The starting design is a 126-residue nanobody modelled against a bacterial DUF5615 domain-containing protein.

Target sequence: MIFWVDAQLPPNLADWLRRTFKVEAYALRELGLHDADDLEIFKRAQQEGIVLISKDSDFVELLLRQQPPPQLLWVTCGNTTNQRLEELFDEVFTQALQLLVEGHVVVELADKS

Starting design: EVQLVESGGGVVQPGGSLRLSCAASGFTISFYTMHWVRQAPGKGPEWVSSISALGGRTLYADSVKGRFTISRDNSKNTLYLQMNSLRPEDTALYYCARTLFYRITPDYPRPLYDYSSQGTLVTVSS

The predicted pose of the binder on its target:
């Protein structure tokens, strides 16, 4: 399972996920996709075992129309600091990983409301 | 519009078998985690089984493990529950439900059932 971290998320998040959770993860710039639009990113991610991490609801819409793969880790917490985002992932990413391994297409990470 | 229509309920003797069907329209079943839920007379809803969208991973309540099998046919857009070795305590209204999103918060992960069927009655008695 390989995570692709969208440019709207902190640029160091992929490295932090690799170090903290020992998962394979890349920022989109590391894949040569930093200038790509959502449709191009989605098309490139149409591979078994790819999980997009993004705040963008456009990927939900693309999945509804074009079907998985990829899977989506959808971050819907509002305006937040990089520190708060890392705290959220630290609290819930292991559960999210289990759900993604179980085959759920969209796992939404929401902050406590 | 989104619809879930179940069938296959009925009266069966203890030890018997039934196969429930849940036909979906207005959406593609393979995109969603699908569930069977039952409600016995005078009781609240009880989750029975789920099948995930990708990989088709199945989960079962302990009360039905080894006796019930959830499956789907994506070409027919239909969910199934094969119920074997039925017991009187399996008597309930059975319905199907879907989940697109699994929302996780720091407090609690949970599925959200955004649509469910009306239900089909299964009665297990002599």
């Amino acid at each position: 399972m390989i995570f692709w971290v969208d440019a709207q998320l902190p640029p160091n998040l992929a490295d932090w996920l690799r170090r903290t959770f020992k998962v394979e993860a890349y920022a989109l710039r590391e894949l040569g996709l930093h200038d790509a639009d959502d449709l191009e990113i989605f098309k490139r991610a149409q591979q078994e075992g790819i999980v997009l991490i993004s705040k963008d609801s456009d990927f939900v819409e693309l999945l509804l129309r074009q079907q998985p793969p990829p899977q989506l880790l959808w971050v819907t917490c509002g305006n937040t600091t990089n520190q708060r985002l890392e705290e959220l992932f630290d609290e819930v990413f292991t559960q999210a990983l289990q759900l993604l391994v179980e085959g759920h297409v969209v796992v939404e990470l929401a902050d406590k409301s | 519009e989104v619809q879930l229509v179940e069938s296959g309920g009925g009266v069966v003797q203890p030890g018997g078998s039934l196969r429930l069907s849940c036909a979906a329209s207005g959406f593609t079943i393979s995109f969603y985690t699908m569930h069977w839920v039952r409600q016995a007379p005078g009781k609240g809803p009880e989750w029975v089984s789920s099948i995930s969208a990708l990989g088709g991973r199945t989960l079962y309540a302990d009360s039905v493990k080894g006796r019930f099998t959830i499956s789907r046919d994506n070409s027919k857009n239909t969910l199934y529950l094969q119920m074997n070795s039925l017991r009187p305590e399996d008597t309930a209204l059975y319905y199907c439900a879907r989940t697109l999103f699994y929302r996780i918060t720091p407090d609690y992960p949970r599925p959200l059932y955004d649509y469910s069927s009306q239900g089909t009655l299964v009665t297990v008695s002599s």

Numbering is sequential along each chain, with no antibody scheme, and residues are the binder's unless marked as the target's. The third binding loop, CDR3, lies along a target strand, where Y102 and I104 form backbone hydrogen bonds with target V106, E108 and A110. From the other two loops, F31, T33, S52, L54 and R57 reach the regions around target P68 and G103. All structures here, and every gain, loss or lack of change, are computed estimates rather than measurements.

The first mutant, R103->F, replaces an arginine that lies against target A110 and forms a salt bridge with target E108. It ranks worse than the start. The mutant cannot be placed reliably, but loss of the charge pair is a plausible cause.

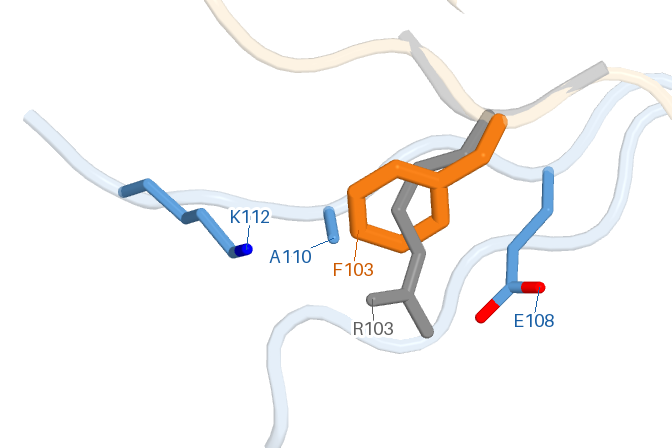
R103->F near target E108, A110 and K112, with the old side chain gray, the new one orange and target residues blue. In every panel, a dashed line is a polar contact in that particular model; some don't hold up in repeat predictions, and the text doesn't count them.

L59->Y, L100->Y and P106->Y come together. L59 grazes target E102, L100 touches target L64, and P106 rests against target L88, E91, D111 and K112. The predicted effect is negative. The new contacts are uncertain; the tyrosines may be too bulky, but none can be singled out.

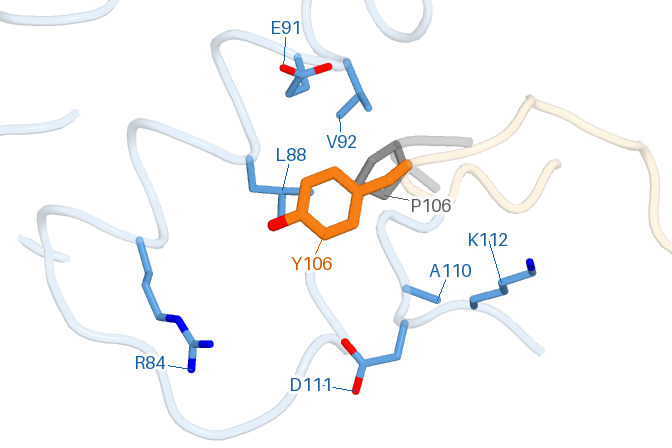
P106->Y among target L88, E91, D111 and K112.

F101->I changes a ring that contacts target W74 and V106. The mutant comes out ahead in the prediction and becomes the parent sequence, on which further mutations are made. Isoleucine keeps the contact with target V106, and L100 gains one with target V105. A smaller hydrophobic side chain may let the loop settle against the strand.

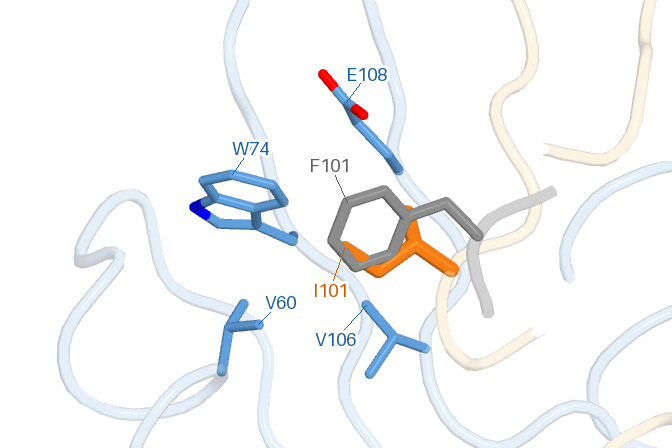
F101->I beside target W74 and V106.

The next mutant combines L54->F, L100->V and Y102->R. L54 touches target Q71 and G103, L100 meets target L64, V105 and V106, and Y102 lies against target L99 and H104; all three also make backbone hydrogen bonds. The modelled interaction gets far weaker, and no dependable arrangement emerges. A charge beside target L99 could be costly, though that mutation is not isolated.

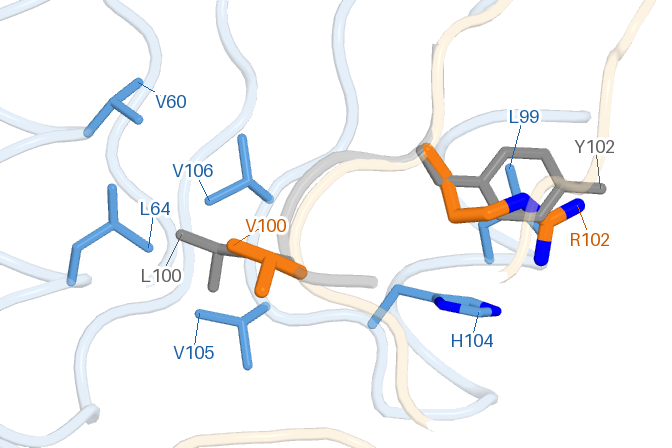
Y102->R and L100->V near target L64, L99, H104 and V106.

On its own, L100->V shortens the side chain that reaches target L64, V105 and V106. It ranks worse than the parent sequence. Its placement is unresolved, but valine may be too short for this hydrophobic patch. The larger loss in the preceding triple mutant suggests that at least one of its other mutations also hurts.

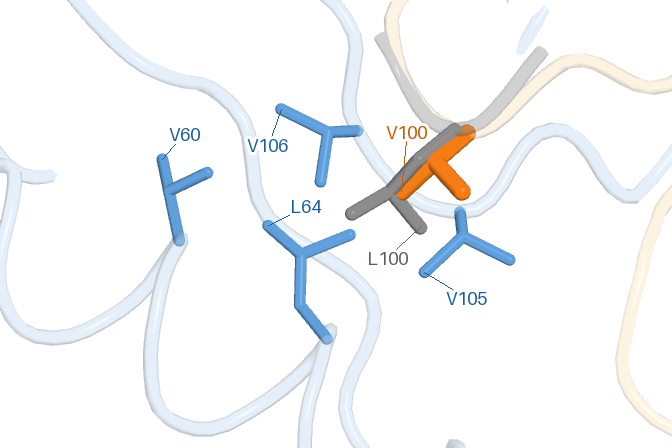
L100->V with target L64, V105 and V106.

A53->S, Y102->H and R103->F alter a marginal contact with target G103 and V105, the ring against target L99 and H104, and the salt bridge to target E108, respectively. This mutant comes out behind in the prediction, with no trustworthy geometry. R103->F is already unfavorable in the starting design and may account for part of the loss.

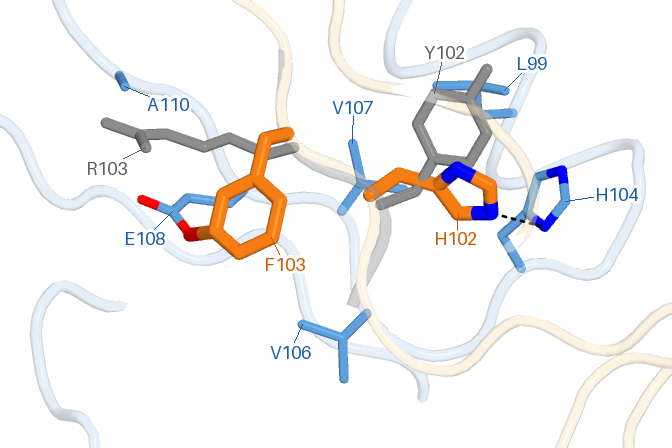
Y102->H and R103->F near target L99, H104, E108 and A110.

Another mutant carries L54->T, R57->H and I104->H. L54 contacts target Q71 and G103, R57 contacts target E102, and I104 sits between helix and strand among target V92, Q95, A96, L99, V107 and L109. The predicted effect is strongly negative. No new contacts can be assigned, although a polar ring in that mostly hydrophobic groove is one possible cause.

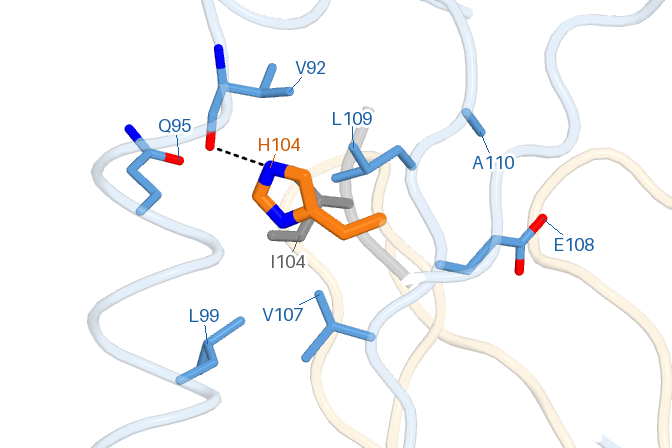
I104->H among target V92, Q95, L99, V107 and L109.

S52->N, L100->I and I101->F are made together. S52 hydrogen-bonds to the backbone of target E102, L100 touches target L64, V105 and V106, and I101 also meets target V106. The mutant ranks worse, and its position on the target is uncertain. Restoring phenylalanine reverses an earlier gain, but the three effects cannot be separated.

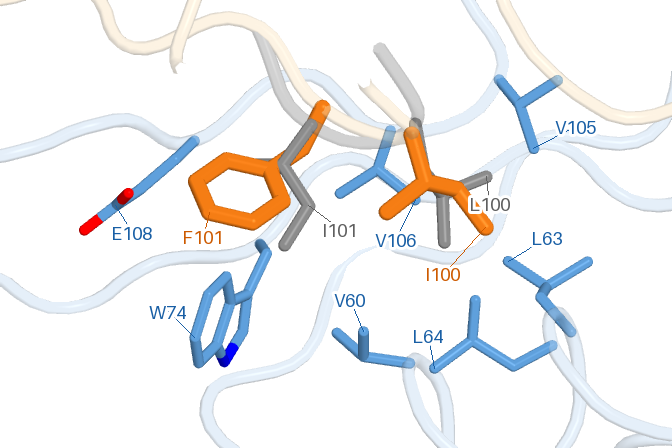
L100->I and I101->F near target L64, W74, V105 and V106.

R57->K exchanges one positive side chain for another beside target E102. The ranking is essentially unchanged, so the parent sequence keeps arginine. Lysine forms a salt bridge with that glutamate, perhaps without net benefit because water competes for both charges.

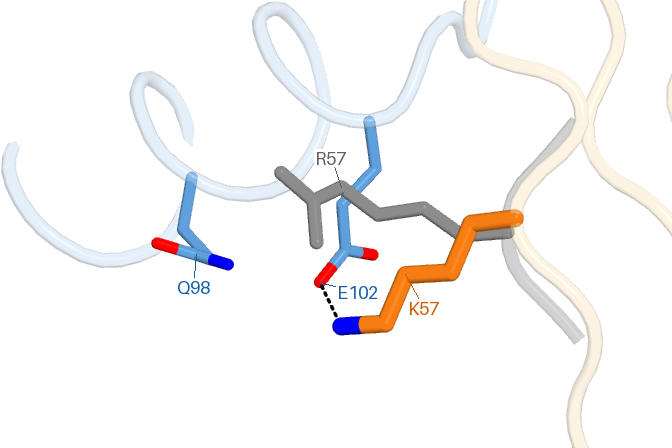
R57->K with target Q98 and E102.

F31->I replaces a ring resting on target loop residues Q67 and P68. The modelled interaction gets much stronger, and the mutation is carried forward. Isoleucine retains target P68 and adds target L63, L64 and V105, while S30 gains a hydrogen bond to target Q67 and L54 reaches target V105. The compact, branched side chain appears to fit a hydrophobic recess that the ring does not enter.

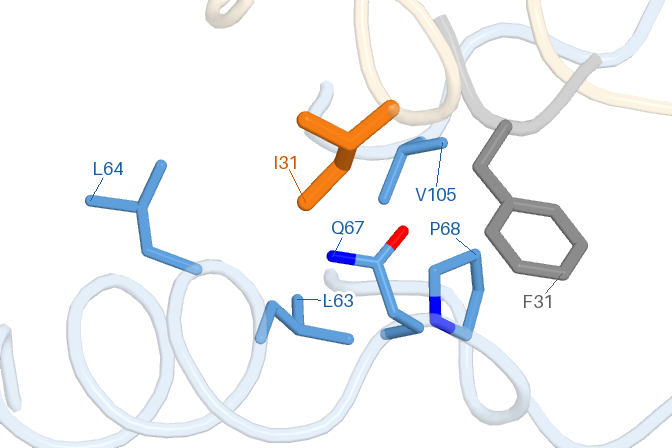
F31->I among target L63, L64, Q67, P68 and V105.

I31->Y then puts tyrosine at the position touching target L63, L64, P68 and V105. This mutant falls far behind in the prediction. Tyrosine contacts target P68 and hydrogen-bonds to target Q67, but the other hydrophobic contacts disappear, S30 loses its hydrogen bond, and L54 leaves target P68 and V105. Like phenylalanine, it seems to have the wrong shape for the recess.

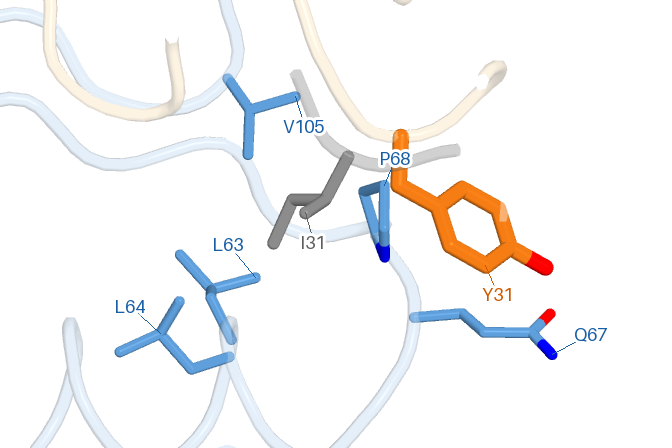
I31->Y among target L63, L64, Q67, P68 and V105.

I101->V, I104->V and Y108->G all reduce side chains in CDR3. In the parent sequence, I101 touches target W74, V106 and E108, I104 occupies the groove around target V92 and L109, and Y108 has no consistent partner. The mutant ranks far better and becomes the parent sequence. V101 now touches only target V106, and V104 rests on target V92 while keeping its backbone hydrogen bonds. G108 brushes target Q95, which P109 leaves, and L100 regains its target V105 contact and its backbone bond to target V106. Smaller side chains and a flexible glycine may improve the strand pairing, but no single mutation can be credited.

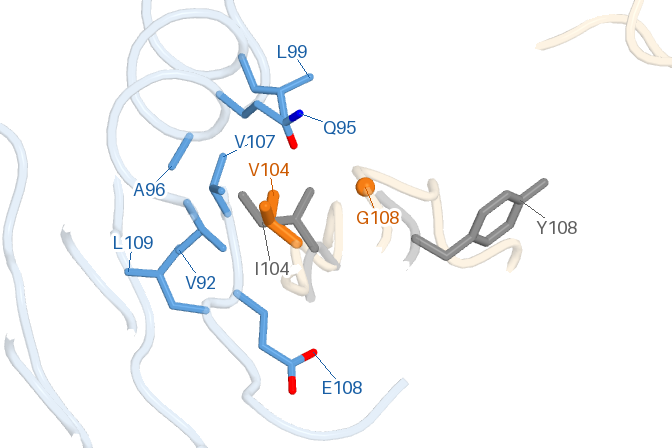
I104->V and Y108->G near target V92, Q95, V107 and L109.

T33->L removes a hydroxyl from a residue that touches and hydrogen-bonds to target H104. The predicted effect is large and negative. Leucine still meets the histidine but cannot make that bond, and L100 loses its hold on target V105 and V106. New contacts from T28, Y32 and A53 do not compensate, suggesting that the small polar threonine helps align the interface.

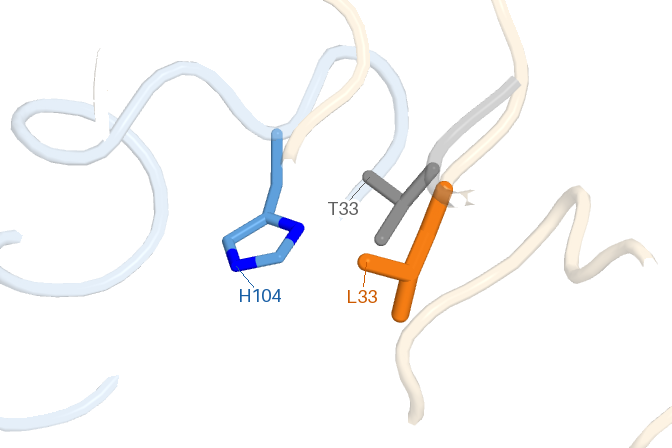
T33->L beside target H104.

L54->I moves the branch point of a side chain in contact with target P68, Q71, G103 and V105. The mutant ranks level with the parent sequence and is not retained. All these contacts persist, as does the backbone hydrogen bond to target G103, so either isomer seems to fit.

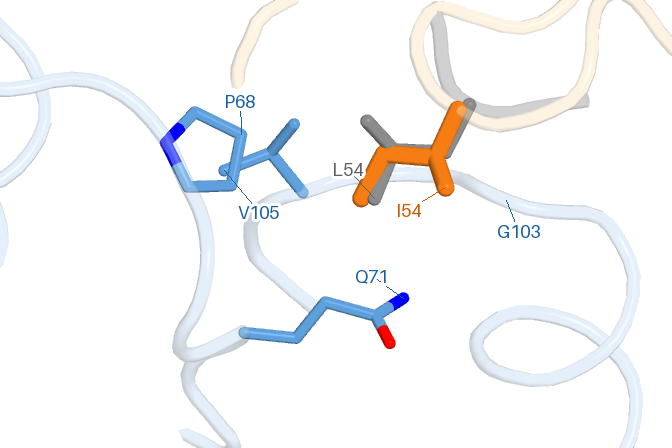
L54->I with target P68, Q71, G103 and V105.

L54->Y brings an aromatic ring to the same cluster of target P68, Q71, G103 and V105. Here the modelled interaction gets weaker. The backbone bond survives but the contact with target V105 is lost, possibly because the ring cannot tuck in as leucine and isoleucine do.

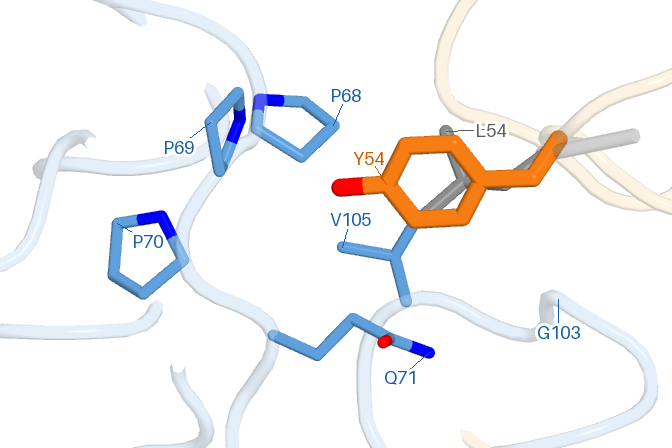
L54->Y with target P68, Q71, G103 and V105.

T105->S removes a methyl group from a residue lying against target A110. The predicted effect is neutral, and threonine stays. Serine preserves that contact, so the methyl appears dispensable; V104 and P109 also pick up target Q95 without evident benefit.

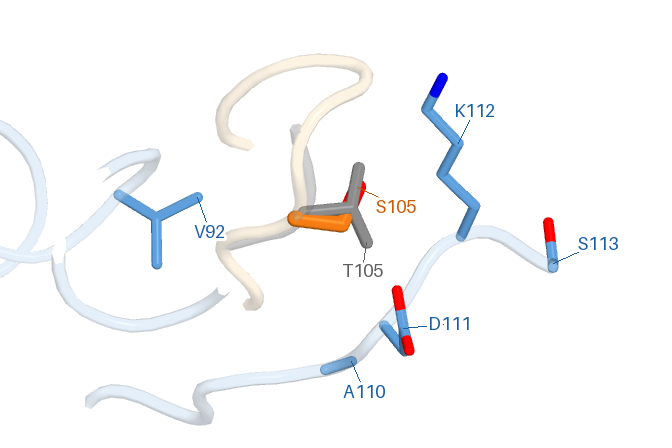
T105->S near target A110, D111 and K112.

T105->K places a long, charged side chain at the same contact with target A110. It ranks about the same as the parent sequence, which is kept. Lysine also touches that alanine, suggesting a contact that depends little on the side chain.

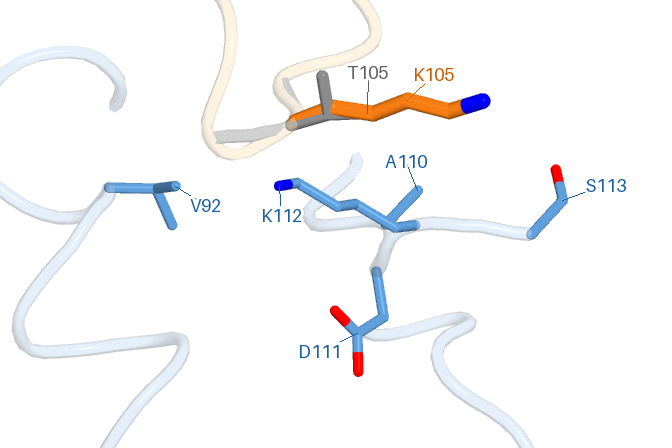
T105->K near target A110, D111 and K112.

D107->Q neutralizes a residue that pairs with target K112 in the starting design but has no steady partner in the parent sequence. The prediction barely moves, and the mutation is not kept. Glutamine only skims target D111 and S113, while R103 gains a contact with target S113. Position 107 is probably peripheral.

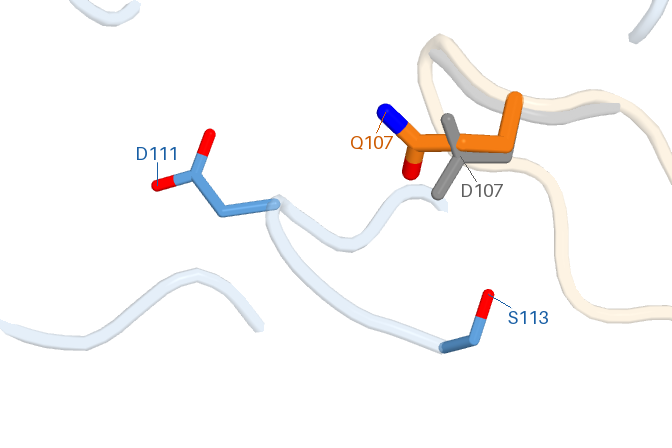
D107->Q beside target D111 and S113.

The best design overall carries F31->I, F101->V (by way of isoleucine), I104->V and Y108->G. It ranks far better than the start, and its interface is predicted with confidence.

Final design: EVQLVESGGGVVQPGGSLRLSCAASGFTISIYTMHWVRQAPGKGPEWVSSISALGGRTLYADSVKGRFTISRDNSKNTLYLQMNSLRPEDTALYYCARTLVYRVTPDGPRPLYDYSSQGTLVTVSS

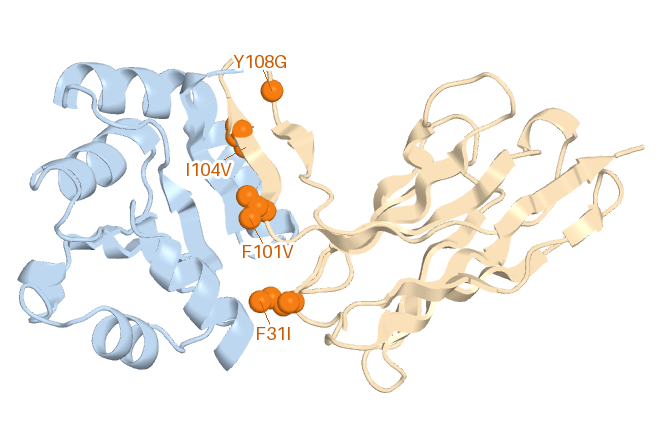
The final complex, with the target pale blue, the binder pale orange and side chains that differ from the start as orange spheres.

For this target, the predictions favor a CDR3 whose backbone pairs with target V106, E108 and A110 through binder positions 100, 102 and 104. Its preferred side chains are leucine at 100, against target L64, V105 and V106, and arginine at 103, beside target E108. Valines at 101 and 104 with glycine at 108 are favored as a set. Y102 and P106 contact the target's helices, though their replacements fare worse only in combinations, leaving their individual importance open.

Outside CDR3, the predictions favor isoleucine at 31 for the hydrophobic patch around target L63 and L64, threonine at 33 to hydrogen-bond with target H104, and leucine or isoleucine at 54. Binder positions 57, 105 and 107 tolerate the substitutions tried. The changes to avoid are aromatic rings at 31, 54, 101 or 103, shortening L100 to valine, and replacing the polar T33 with a larger hydrophobic residue.